# Side-chain swaps in a minibinder for UPF0235 protein H7X97_09920

The target, UPF0235 protein H7X97_09920 from Verrucomicrobiota: MFSFLQSHPDGVYLTVKVQPRSSSNQIGAPIGNALKIKVTAPPVDSAANQAVIEILSRRLDCPKSMIRLVNGQTSRIKTVYIQEFTVEMVVERLNLKAGPDSDEVPKETGGR

The starting minibinder, 64 residues long: SAIRRFLRRMLRRLAERPDIPEETKARFANEAAVHLGKGLISVRRAERMFRRFERFYAEKAAAQ

Folding the sequences together gives this model.
Amino acid sequence: MFSFLQSHPDGVYLTVKVQPRSSSNQIGAPIGNALKIKVTAPPVDSAANQAVIEILSRRLDCPKSMIRLVNGQTSRIKTVYIQEFTVEMVVERLNLKAGPDSDEVPKETGGR
Amino acid sequence: SAIRRFLRRMLRRLAERPDIPEETKARFANEAAVHLGKGLISVRRAERMFRRFERFYAEKAAAQ
Repeated sequence: MFSFLQSHPDGVYLTVKVQPRSSSNQIGAPIGNALKIKVTAPPVDSAANQAVIEILSRRLDCPKSMIRLVNGQTSRIKTVYIQEFTVEMVVERLNLKAGPDSDEVPKETGGR
Repeated sequence: SAIRRFLRRMLRRLAERPDIPEETKARFANEAAVHLGKGLISVRRAERMFRRFERFYAEKAAAQ
């Protein structure tokens, strides 16, 4: 169970920490109570919000309309809601470690 | 009722999927039953979630 994933009746809340001004948009490793997401745009910009939604849409293989930003529009800490997913499905799609041991957490370009 | 018919069909189809871990199936089914019973999701919403759940595991199985 990851602290940045919270199950709700028809979806999942995901807390992310945006790392701005990166070389590419990508999902990083869990850090504290958030999942790191690297974006090329500044974090307070609507472009950063759009990049977060787009990365998640591609990795979850779902339409962007299933993903909405519910908090943190101008913050590095953002909360998104992912409709119709379970926590287990999100963990698998994002290739996160399934248990408390972190041996298989994916390291996409430095995973921070 | 529509809720009971959906839950029965869901459980039948989950039993046909030994590739999905039993605890994963049980968690999905229990949460669906609880949320439907409390009126927190509609049958239509539960059906959409179940179809996505089924597709996810079908794709995972095909990738193996």

The site on the target combined loop residues (P9, D10, D61 and E84 to T86) with a helix bearing E88, M89, E92 and R93. The binder faced this largely acidic surface with its second and third helices and the loop between them.

All complexes described here were modeled, and their binding outcomes were predicted rather than measured. Each candidate was built from the best design so far, called the reference, and compared with it.

## Around the target's E88, P9 and D10

The first candidate carried R27M in the binder's second helix, where the arginine had formed a salt bridge with target E88. The predicted effect was negative, and R27 stayed. The binder could not be placed reliably on the target. Methionine is long but uncharged, so losing the charge pair was a plausible cause.

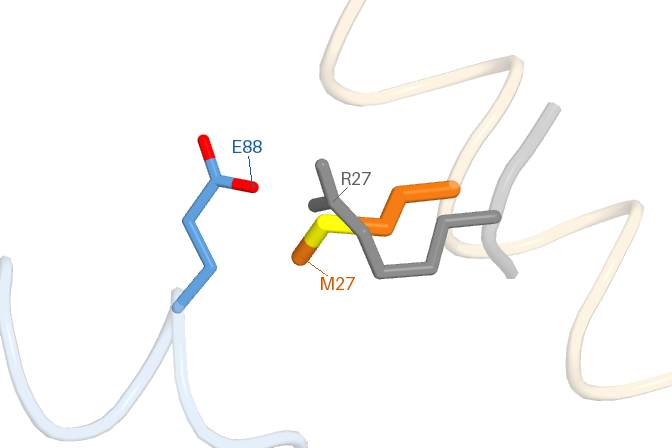
R27M beside target E88, with the old side chain gray, the new one orange and target residues blue. The close-ups each come from a single predicted structure, whose polar contacts are dashed; the text counts only contacts that most of the models share.

In the binder's loop, I41L replaced an isoleucine that rested against target P9. This swap had a positive predicted effect and entered the reference. Leucine reached both P9 and D10 of the target, while binder M49 lost contact with P9. Branching farther from the backbone may have fitted this target loop better.

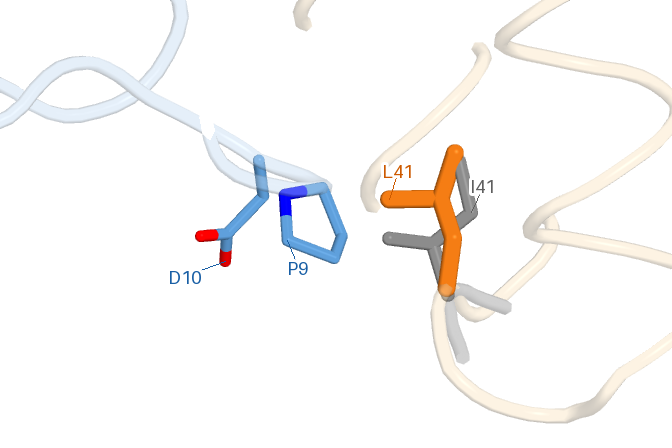
I41L with target P9 and D10.

R45Y, in the third helix, changed an arginine that paired with target D10. Its predicted effect was negative, and it was dropped. Tyrosine found no lasting contact with the target, suggesting that a neutral ring could not stand in for a positive charge beside the aspartate.

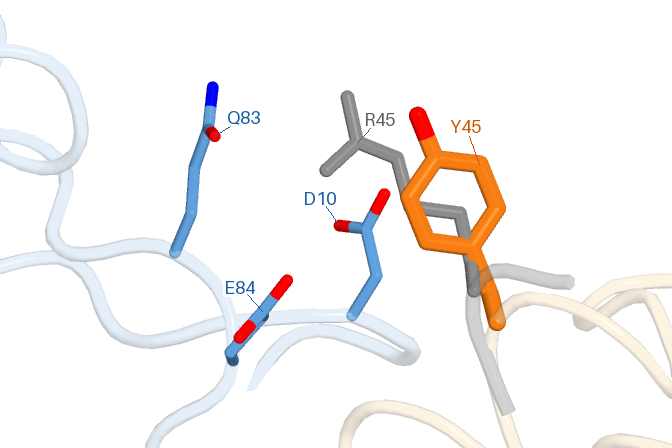
R45Y with target D10, Q83 and E84.

E31Q+A32R+R44E combined two swaps in the second helix with one in the third. Binder E31 had grazed target S7, while A32 and R44 had no consistent partner. The predicted effect was positive, and all three were carried forward. R32 brushed target P9 and T86, Q31 and E44 held no stable contact, and binder R52 came away from target M66. These small changes did not explain the gain, and no single swap could be credited.

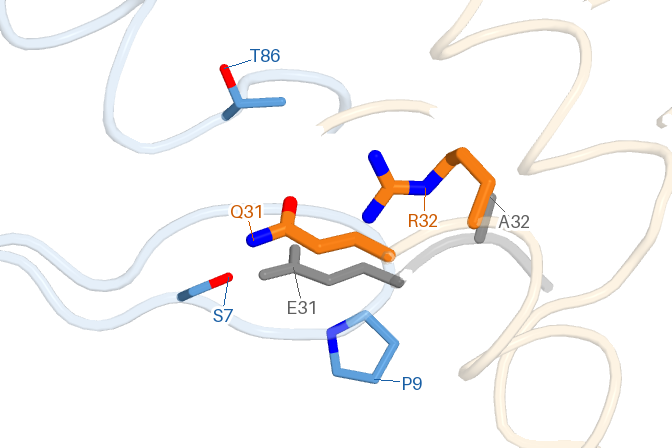
A32R and E31Q with target S7, P9 and T86.

H35F exchanged a second-helix histidine that lay against target P9. The prediction was strongly negative, so histidine remained. No dependable bound arrangement emerged. Phenylalanine often stacks well on proline, but this spot may have needed histidine's smaller size or its polarity.

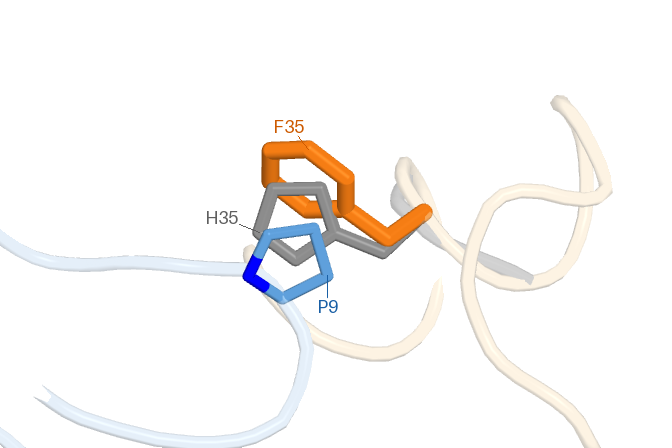
H35F near target P9, overlaid on the reference's pose.

## The target's E84 loop

R52Y altered a third-helix arginine that lay across target E84, F85 and M89 and formed a salt bridge with E84. A large negative predicted effect ruled it out. Tyrosine touched only target M66. Elsewhere, binder R45 paired with target E84, binder R55 hydrogen-bonded to the backbone of target D61 but neared the target's like-charged R93, and binder L41 left target P9. Arginine probably did two jobs, packing with its stem and pairing with its tip, and the ring reproduced neither.

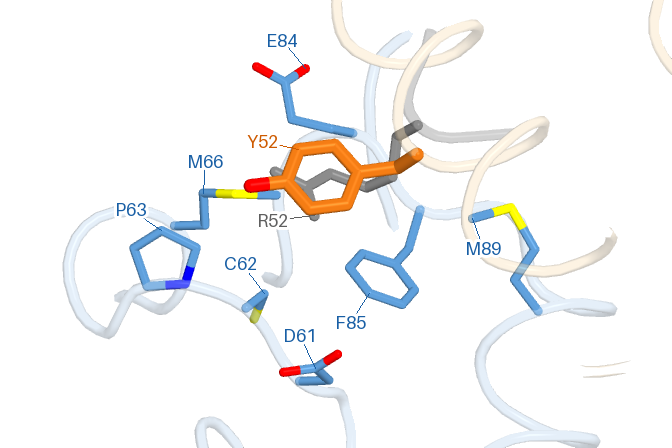
R52Y with target D61, M66, E84, F85 and M89.

One turn away, M49W enlarged a side chain that touched target D10 and E84. The predicted effect was strongly negative, and M49 was kept. Tryptophan retained those partners, added target P9, F85 and T86, and hydrogen-bonded to the E84 backbone. Binder R45 and R55 gained polar links to target Q83 and D61, respectively, while binder L41 lost P9. The richer contacts did not account for the result, though the bulky ring may have strained the surrounding fit.

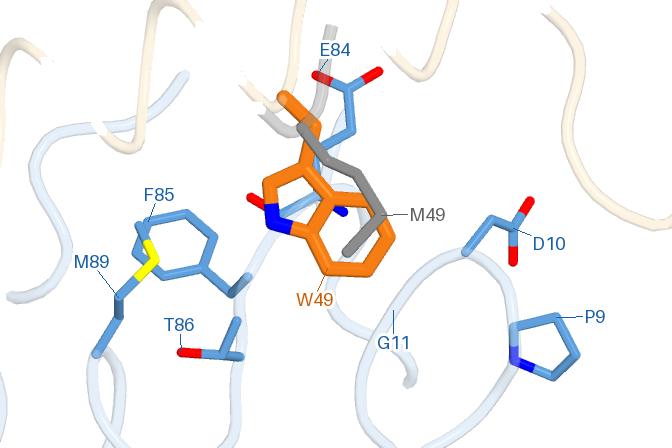
M49W with target P9, D10, E84, F85 and T86.

## The target's M89 helix and the D10 side

F56H changed a third-helix phenylalanine that sat against target M89, E92 and R93. The effect was predicted to be positive, making this the reference. Histidine still touched M89 and R93 and formed hydrogen bonds with E92 and R93. Further hydrogen bonds joined binder Y57 to target E92 and binder R45 to target Q83. A smaller side chain may have fitted more easily between the charged target residues.

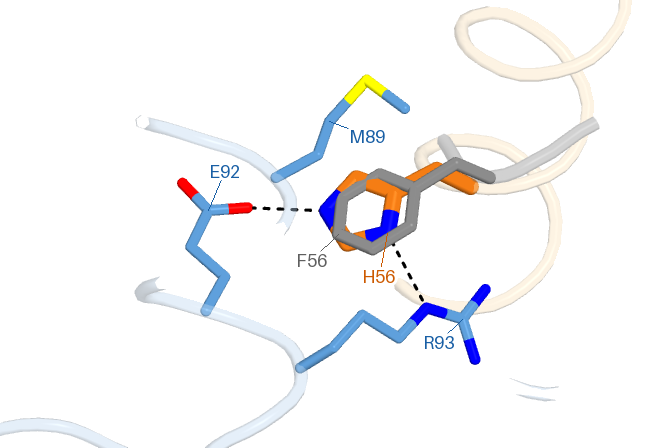
F56H with target M89, E92 and R93.

The next candidate was H35V+H56D+E59Q. Binder H35 had touched target P9, H56 had engaged target M89, E92 and R93, and E59 had paired with R93 while lying near the like charge of target D61. Together the swaps had a large negative predicted effect, and none was kept. The model gave no trustworthy placement. Aspartate might have repelled target E92, and the other swaps removed a ring and a charge pair, but their shares could not be separated.

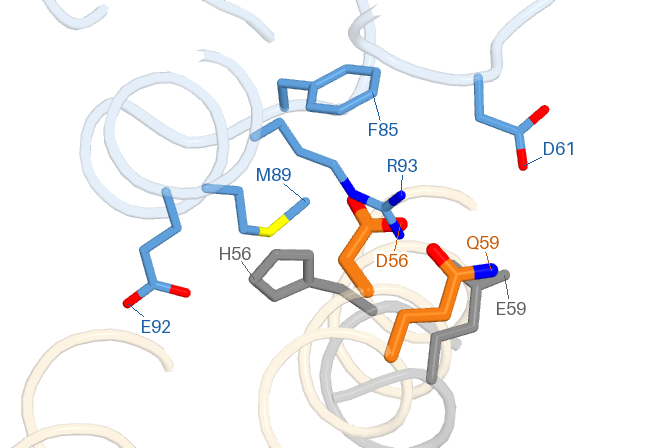
H56D and E59Q near target D61, M89, E92 and R93, overlaid on the reference's pose.

R45W replaced an arginine that now leaned on target D10, formed a salt bridge with it and hydrogen-bonded to target Q83. The prediction came out strongly negative, leaving the reference unchanged. The binder's position became uncertain. As with tyrosine, an aromatic ring seemed a poor substitute for a flexible cation among acidic residues.

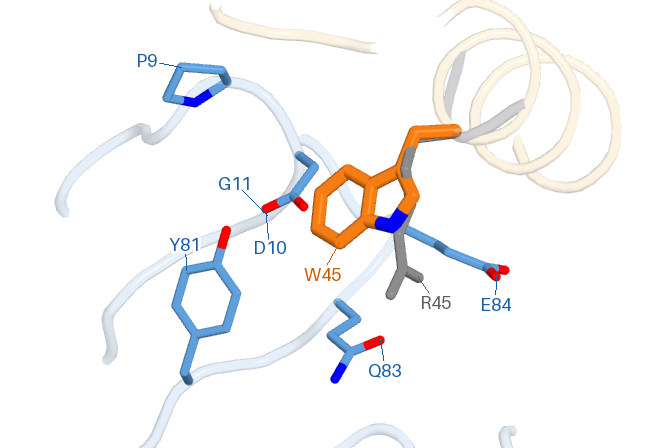
R45W near target D10, Q83 and E84, overlaid on the reference's pose.

H56I removed the histidine that touched target M89 and R93 and hydrogen-bonded to E92 and R93. Its predicted effect was positive, and isoleucine joined the reference. I56 nestled against all three residues without hydrogen bonds. Binder K60 gained packing against target E92, and binder R45 gained packing and a salt bridge at target E84. Meanwhile, binder R52 stopped packing against E84, and the hydrogen bonds from binder R45 and Y57 disappeared. Position 56 therefore seemed to reward a compact fit more than hydrogen bonding.

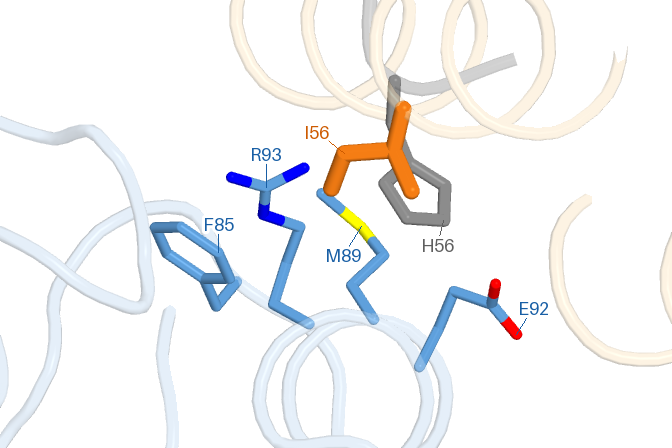
H56I with target F85, M89, E92 and R93.

## Facing the target's T86, E88 and M89

R27Y revisited the binder arginine paired with target E88. Here the predicted effect was large and negative, so R27 remained. Tyrosine lay against E88, but the binder shifted, and its R45 no longer packed against target E84. Taken with the methionine result, this suggested that position 27 needed its charge.

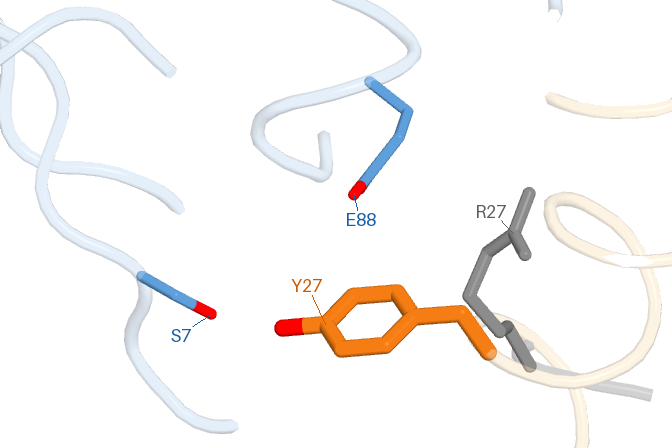
R27Y with target S7 and E88.

F53E put an acid in place of a third-helix phenylalanine that contacted target M89. The swap was strongly negative in the prediction and was discarded. Glutamate still reached M89, but binder F28 lost target T86. A likely cost was drawing a charge out of water to sit against nonpolar methionine.

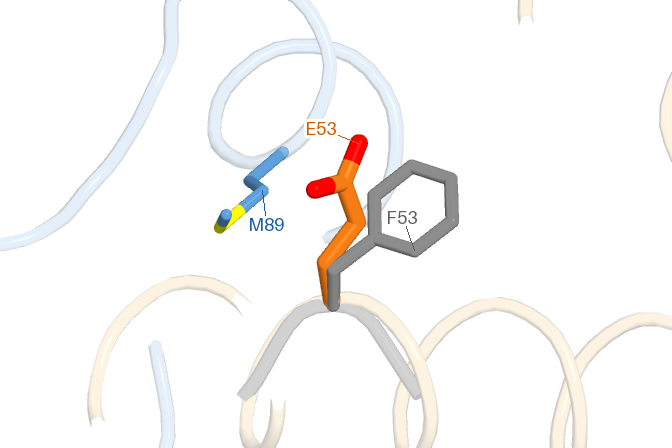
F53E with target M89.

F53I exchanged the same ring, against target M89, for a branched hydrocarbon. The predicted effect was neutral, and the reference kept F53. Isoleucine preserved the contact, and binder F28 now reached M89 too, perhaps compensating for the lost bulk.

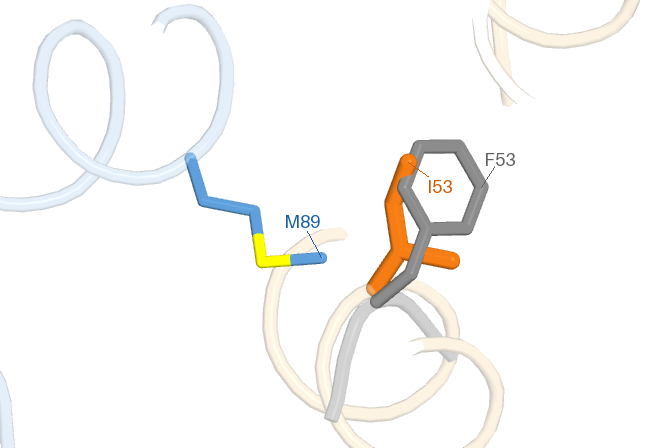
F53I with target M89.

In the second helix, Q31I replaced a glutamine that only skimmed target T86. A negative predicted effect left Q31 in place. Isoleucine had no persistent target partner, so the contacts explained little. A nonpolar, beta-branched residue may have been less suited to this part of the helix.

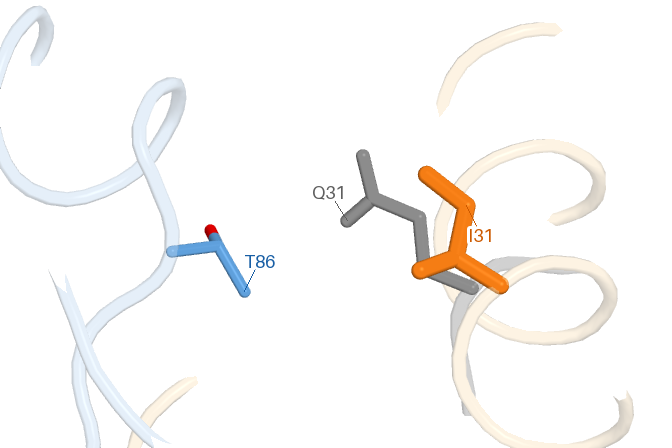
Q31I with target T86.

F53V brought a still smaller side chain to the position where phenylalanine met target M89. Predicted binding was essentially unchanged, and F53 again stayed. Both V53 and binder F28 touched M89, echoing the isoleucine candidate. Nonpolar character appeared to matter more here than size or aromaticity.

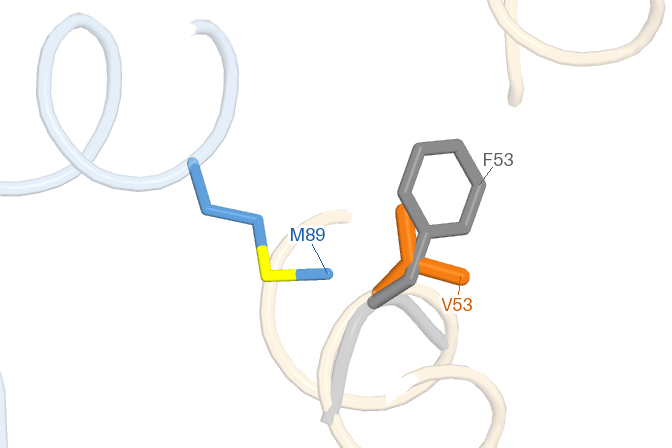
F53V with target M89.

## The target's acidic loops

R45F+R48S+R55Y replaced three third-helix arginines. R45 had formed salt bridges with target D10 and E84, and R48 with E84, each also packing against its partners. R55 had held target D61 through a salt bridge and a backbone hydrogen bond. The predicted effect was strongly negative, and the candidate was set aside. No reliable complex was obtained. Removing so much positive charge opposite acidic loops was the likely cause, although no swap's part was isolated.

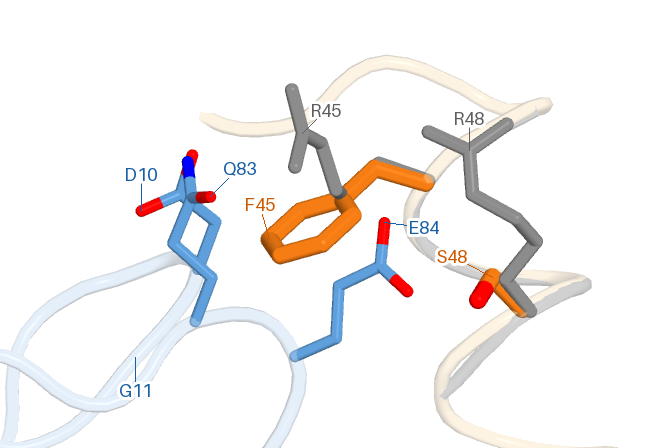
R45F and R48S near target D10, Q83 and E84, overlaid on the reference's pose.

## The whole interface

The best design carried E31Q+A32R+I41L+R44E+F56I, with a large positive predicted effect relative to the start.

Its sequence: SAIRRFLRRMLRRLAERPDIPEETKARFANQRAVHLGKGLLSVERAERMFRRFERIYAEKAAAQ

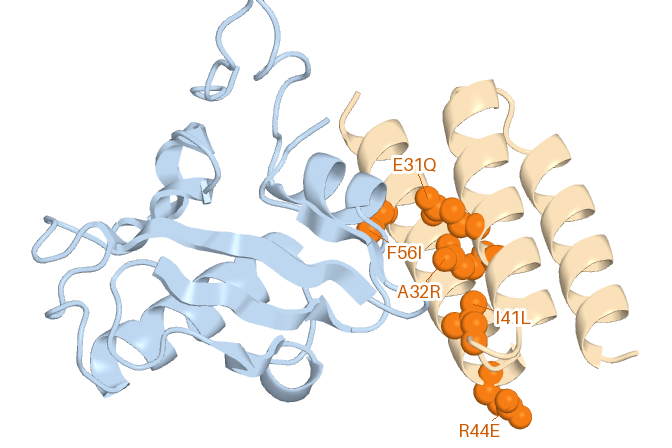
The final complex, with the target pale blue, the binder pale orange and side chains that differ from the start as orange spheres.

The predictions favored a binder that met the target's acids with positive charges. The clearest cases were binder R27 at target E88, R45 at D10 and E84, and R52 at E84. Binder R48, R55, E59 and K60 added salt bridges to target E84, D61, R93 and E92, respectively, but were never changed alone.

Between those charges, the predictions favored side chains of moderate size. Binder H35, L41 and M49 were preferred around target P9 and D10. Against the target's M89 helix, isoleucine did best at binder position 56, while position 53 accepted phenylalanine, isoleucine or valine about equally. Binder Q31, R32 and E44 were favored as a group.

The changes to avoid, by these predictions, were neutral replacements for the interface arginines, larger rings at positions 35 and 49, an acid at 53 and isoleucine at 31. Matching charge and fitting the available space appeared to count for more than adding contacts or hydrogen bonds.